Side-chain edits in a minibinder against a bacterial MPN domain-containing protein

The target, a bacterial MPN domain-containing protein: MTLTIAIADRDELCRRAAGSRNEVCGLLLGSGLRVERLLACRNVAADPAVRFEIDPAALIGAHRAARNGGPAVIGHYHSHPSGDARPSPRDAADAAPDGSIWIVVAGDTVTAWRAVAAGAWHGRFDPLPITPGPDRL

The starting minibinder, 63 residues long: FEQVEPGLYVELERKDGKVEASVYDTRPGGRIPGIKYRALDLGETAIVEFNYKGKRYIVTVPI

The two are predicted to dock like this:
Amino acid sequence: MTLTIAIADRDELCRRAAGSRNEVCGLLLGSGLRVERLLACRNVAADPAVRFEIDPAALIGAHRAARNGGPAVIGHYHSHPSGDARPSPRDAADAAPDGSIWIVVAGDTVTAWRAVAAGAWHGRFDPLPITPGPDRL
Amino acid sequence: FEQVEPGLYVELERKDGKVEASVYDTRPGGRIPGIKYRALDLGETAIVEFNYKGKRYIVTVPI
């Protein structure tokens, strides 16, 4: 079981993370375990250098679009300016065990995880190996 | 949509004459799947009742 993401999208995640001292975040659009599009979102957290909160207008809009025939929201990404590309204990405490995909970016490292009820990492996250997918062309 | 509390939002849509609610938690940034709710349709608004993380919410939300 692996997550598929185009090399260009993986590189874009790293580029977005490198462009900010704050945590950057956004949505993963696609189907199942295939990331087909990234949607950058404003981080509206009160302390964005160490926390993220996805802009609710962007989140709700993406889910509304998905209900109306647009791409599904399969998860989200965020960055760790600290350099640790793994979900933190705070990420685990905040995560619902909903099977959604979490991508964490730190430096040039991108990791993927599923949020589950009895995950191997912090009791919440199971690792997803990443396989390069077809480019969007 | 309507902010219920920091990080928690309710959206209403009218589909086929029925009011449908979606609830979002922006930490971790997702639509809450399978939430059970009751909605009383008042025309331009609805009263929505649901439980989330052990708390009961009763809120008036614009449609």

The site centered on a helical stretch of the target, where nonpolar P56, A57, L59 and I60 led into H63 and the positively charged R64 and R67. It also took in the target's loop residues F52, E53 and I54, strand residues including H76 and W102, and an acidic region around D94, A96 and D98. All structures and outcomes described here were computed, not measured.

Each variant was compared with the parent sequence, meaning the best design up to that point.

For the F1L variant, binding was expected to be weaker than the parent sequence's. The binder's F1, in a loop, had rested against target A57 and I60. Leucine is also nonpolar but may cover that surface less well than a broad ring, although the variant could not be placed reliably enough to tell. F1 stayed.

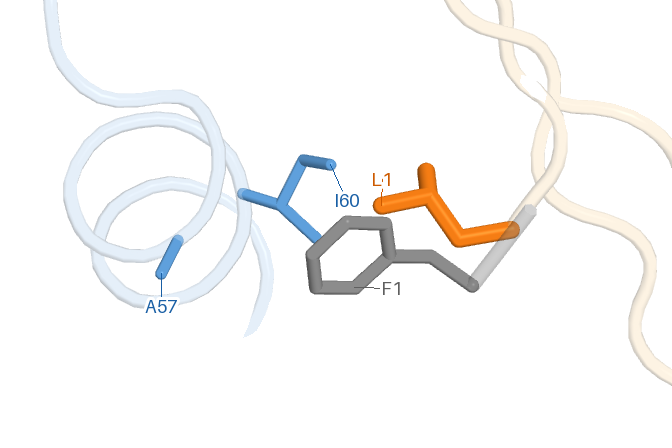
The F1L edit beside target A57 and I60, with the old side chain gray, the new one orange and target residues blue. In every panel, a dashed line is a polar contact in that particular model; the text goes by what most predictions agree on, which may be fewer bonds.

With R27N, the predicted association with the target seemed to hold. The loop arginine had lain against target E53, whereas the shorter asparagine only grazed E53 and D94. Elsewhere, the backbone of binder L12 gained a hydrogen bond to target R64, perhaps offsetting the loss. The edit was not carried forward.

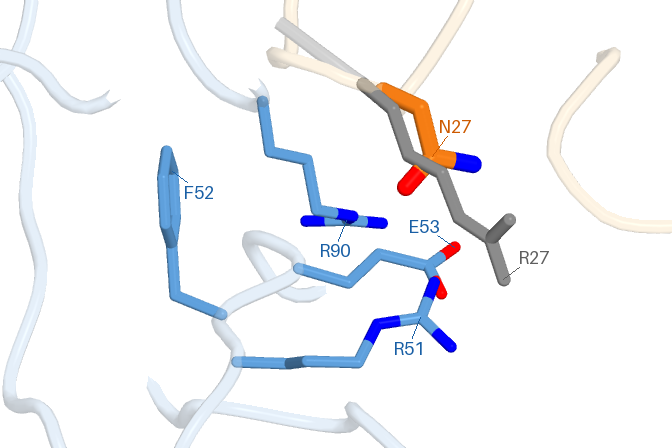
The R27N edit with target R51, F52, E53 and R90.

Introducing E13K into the binder decreased its predicted affinity. On the second strand, E13 had leaned on target R64 and formed a salt bridge with R67. The variant had no dependable pose, but reversing a charge beside these arginines would plausibly turn attraction into repulsion. The glutamate was retained.

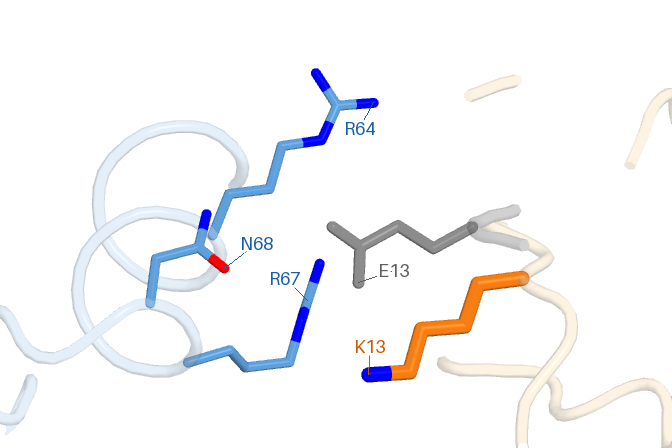
The E13K edit with target R64, R67 and N68.

For the variant combining P28A and G29A, binding was expected to be far stronger than the parent sequence's. The loop proline had pressed against target D94, A95 and W102, which A28 only brushed. On the fourth strand, G29 had scarcely reached target I54 and L59, while A29 settled against F52 and H76. Binder R27 also gained contact with target D94. The added methyl group may have filled a gap, and removing proline may have let the loop adjust, but neither edit was tested alone. Both entered the parent sequence.

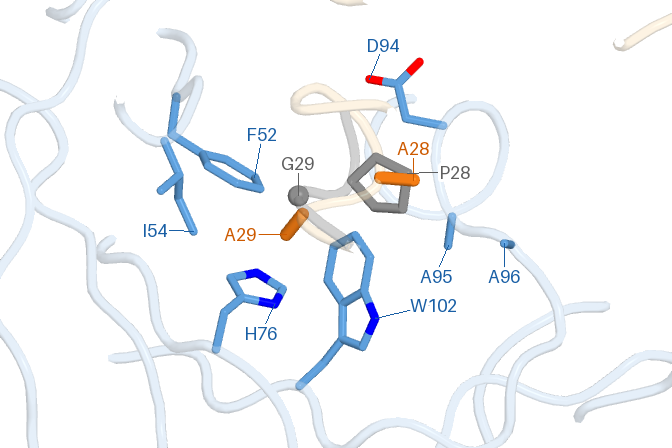
The P28A and G29A edits with target F52, I54, H76, D94, A95, A96 and W102.

With P33N, the modelled association appeared unchanged. The loop proline had sat against target D98, which asparagine hardly reached, and binder A29 lost its contact with target F52. Neither contact therefore looked decisive. The parent sequence kept P33.

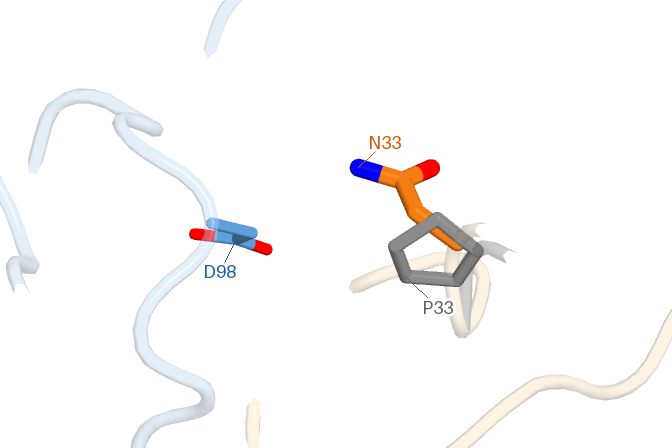
The P33N edit beside target D98.

Introducing F1L and K53L together sharply decreased the predicted affinity. Binder F1 had covered target P56, A57 and I60, while binder K53, also in a loop, had only skirted target A93 and D94. No reliable pose emerged. F1L had already been unfavorable in an earlier background and probably contributed, but the share due to K53L could not be separated. Both edits were dropped.

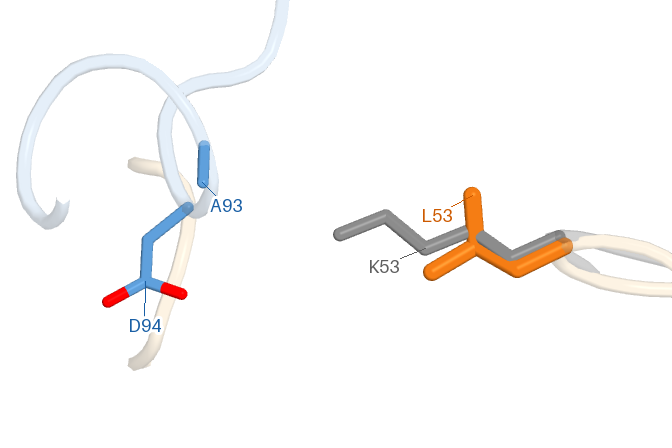
The K53L edit near target A93 and D94, with the variant laid onto the earlier design's pose.

For the Y9W variant, binding was expected to be on par with the parent sequence's. Tyrosine and tryptophan both rested on target P56 from this second-strand position. Aromatic faces pack well against proline, and the larger ring apparently added nothing, so Y9 remained.

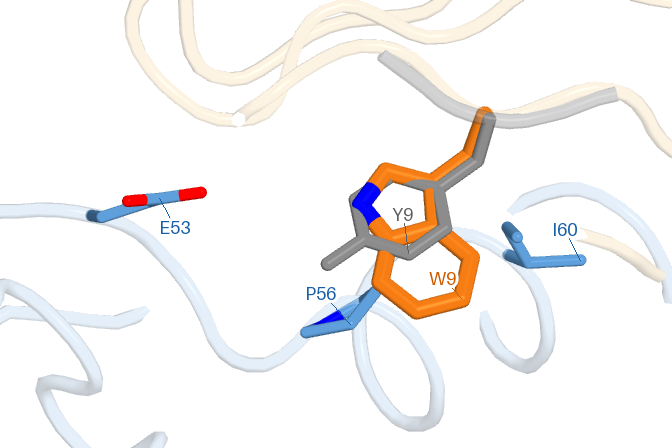
The Y9W edit with target E53, P56 and I60.

With R31H, the predicted association seemed to deteriorate. The fourth-strand arginine had lain against target H63, close to the like charge of R67. Histidine kept the H63 contact and removed that repulsion, and binder K53 gained a hydrogen bond to the backbone of target D94. However, binder E11 and P33 lost their packing against target I60 and D98, respectively, which may have outweighed the gains. R31 stayed.

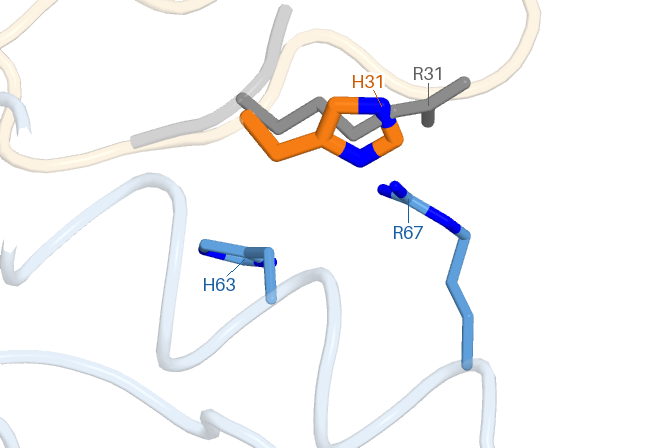
The R31H edit beside target H63 and R67.

Introducing A28L decreased the binder's computed affinity. Leucine made fuller contact with target D94 than alanine had, but binder R27 lost its own contact with D94, and binder P33 came away from target D98. A bulky residue in this loop may have displaced its neighbors. The alanine was kept.

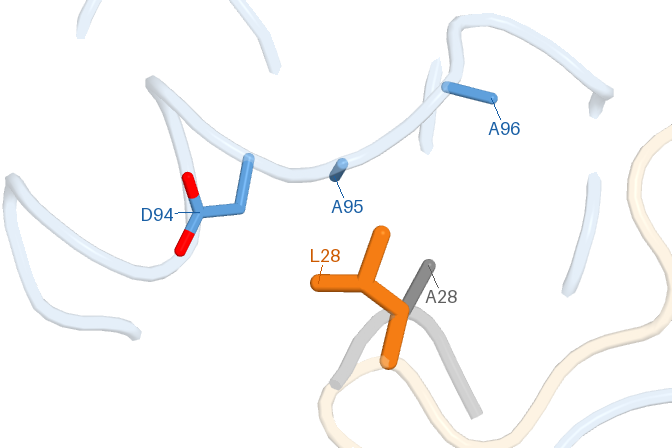
The A28L edit with target D94, A95 and A96.

For the P33D variant, binding was expected to match the parent sequence's. Proline's packing against target D98 gave way to a negative charge near that acidic residue, at no evident cost. Together with P33N, this suggested a tolerant loop position. The parent sequence did not change.

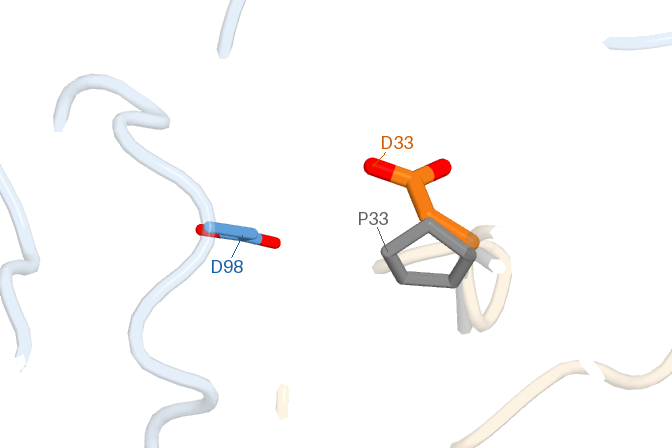
The P33D edit beside target D98.

With E11D, the modelled association seemed to improve. Like glutamate, aspartate on the second strand touched target I60 and formed salt bridges with R64 and R67. The difference lay next door, where the backbone of binder L12 gained a hydrogen bond to R64. The shorter acid may have held that arginine in a better position, although the same bond had appeared with R27N without a net benefit. D11 was carried forward.

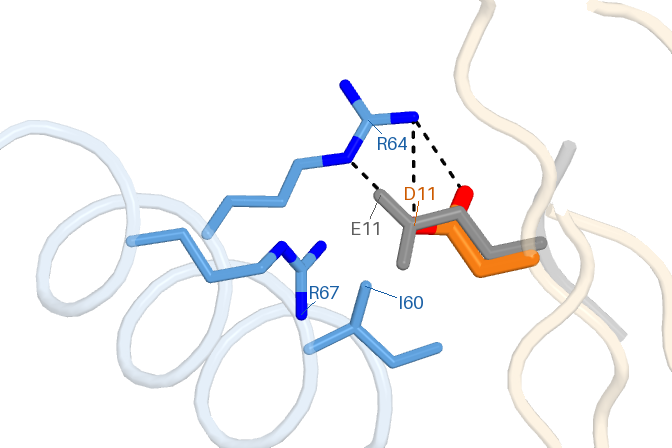
The E11D edit with target I60, R64 and R67.

Introducing Y24E greatly decreased the predicted affinity. From the third strand, Y24 had packed against target L59, I60 and H63 and hydrogen-bonded to R67. Glutamate reached the same surface but lost the bond, and binder A29 parted from target F52 and H76. New contacts elsewhere, including a hydrogen bond from binder S22 to target R67, did not compensate. Placing a charge against a largely nonpolar patch was probably costly. Y24 remained.

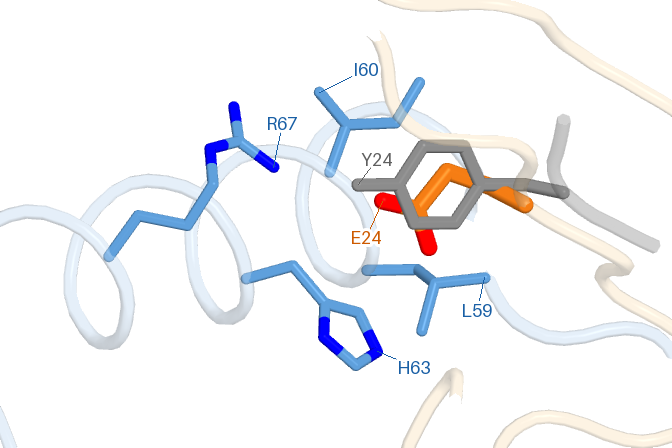
The Y24E edit with target L59, I60, H63 and R67.

For the L12V variant, binding was expected to be stronger than the parent sequence's. This second-strand residue bonded to target R64 through its backbone both before and after, and binder A29 lost contact with target F52, so the contacts did not explain the gain. Valine's general preference for strands may have steadied the binder. V12 joined the parent sequence.

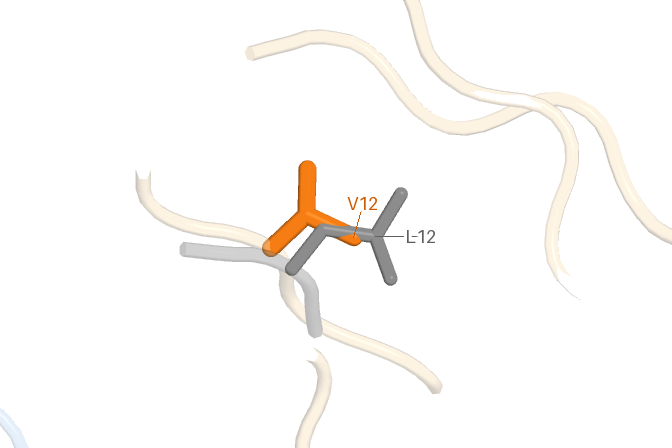
The L12V edit, with no target residue close enough to be drawn.

With G30R, the predicted association appeared to strengthen. Glycine on the fourth strand had only grazed target L59, whereas arginine stretched along A96 and D98 and formed a salt bridge with D98. That pairing apparently outweighed the costs: binder D11 lost its salt bridge to target R67, binder R31 came near that same positive charge, and binder T26 lost its packing against target I54. R30 was adopted.

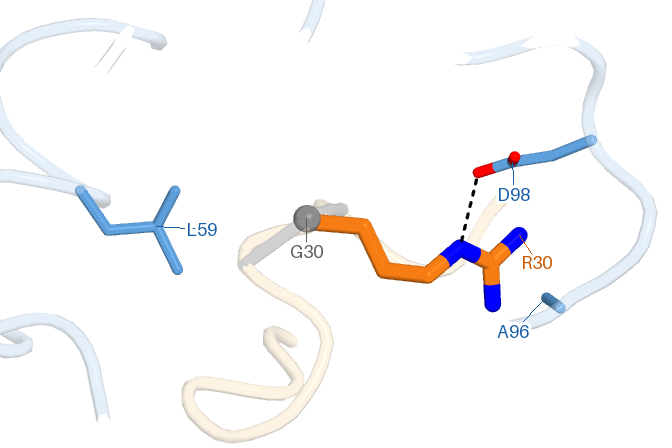
The G30R edit with target L59, A96 and D98.

Introducing Y24E into this updated parent sequence greatly decreased its computed affinity. Glutamate lost tyrosine's contact with target L59 and its hydrogen bond to R67, bonding to H63 instead. Binder D11 regained its salt bridge to target R67, and binder K15 bonded to that residue's backbone. Added polar contacts seemed a poor substitute for the ring, and the edit was again set aside.

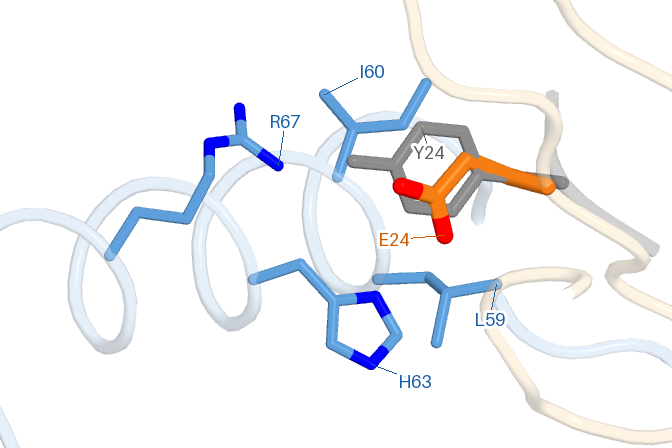
The Y24E edit in the updated parent sequence, with target L59, I60, H63 and R67.

For the Y9E variant, binding was expected to be weaker than the parent sequence's. Glutamate still touched target P56, so no lost contact accounted for the drop. Since tryptophan had been tolerated, the position probably preferred an aromatic face to a flexible, charged chain. Y9 was retained.

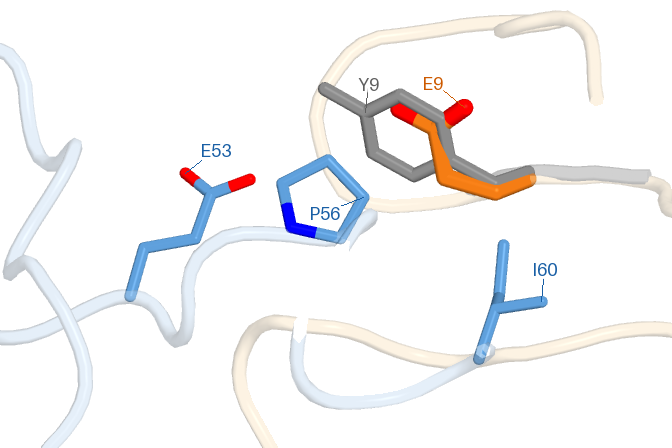
The Y9E edit with target E53, P56 and I60.

With D25T, the modelled association seemed to weaken. The third-strand aspartate had made only glancing contact with target L59 and D94, and threonine brushed L59 alone. Binder T26 and A28 gained some packing, but binder R30 no longer lay against target D98. The aspartate may have helped to position nearby binder residues, and it stayed.

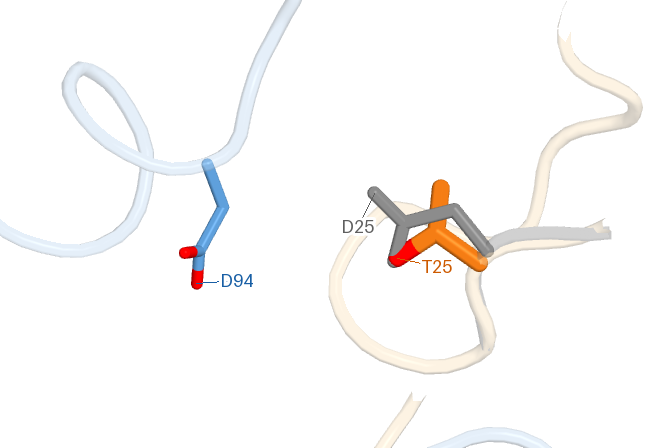
The D25T edit near target D94.

Introducing Y24W and R30K together greatly decreased the predicted affinity. Tryptophan still covered target L59, I60 and H63 but lacked the hydrogen bond to R67, while lysine preserved arginine's contacts with target A96 and D98, salt bridge included. Binder V12 and E13 lost their contacts with target R64, and binder T26 lost its hydrogen bond to target E53. The larger ring may have shifted the interface, but neither edit was isolated. Neither was kept.

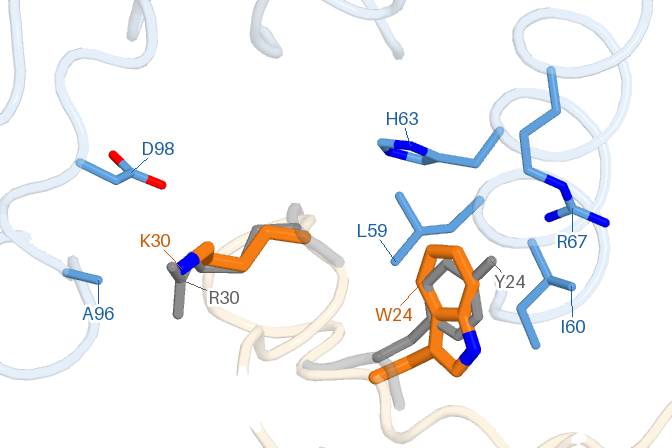
The Y24W and R30K edits with target L59, I60, H63, R67, A96 and D98.

The best design carried E11D, L12V, P28A, G29A and G30R. Its interface was modelled with confidence, and it was predicted to bind far better than the starting design.

Its sequence: FEQVEPGLYVDVERKDGKVEASVYDTRAARRIPGIKYRALDLGETAIVEFNYKGKRYIVTVPI

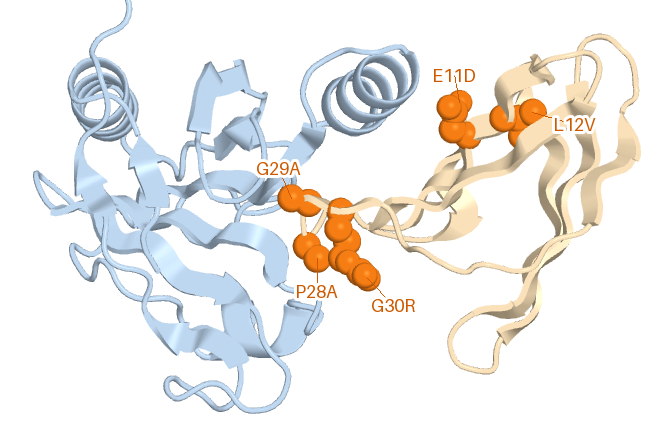
The whole final complex, with the target pale blue, the binder pale orange and the side chains that differ from the start as orange spheres.

Overall, the predictions favored aromatic cover for the target's nonpolar helical surface: phenylalanine at binder position 1, tyrosine or tryptophan at 9, and especially tyrosine at 24, which also hydrogen-bonded to target R67. Around that surface they favored complementary charges, with binder D11 and E13 facing target R64 and R67, and binder R30 facing target D98. They also preferred the small alanine pair at binder positions 28 and 29, valine at 12, aspartate at 25 and arginine at 31. Binder T26, never edited, hydrogen-bonded to target E53 and I54, while binder positions 27 and 33 tolerated the replacements tried.

The predictions argued against glutamate at binder position 9 or 24, lysine at 13, leucine at 1 or 28, and the combination of Y24W and R30K. They favored a binder that kept rings on the target's nonpolar patch and placed opposite charges beside it.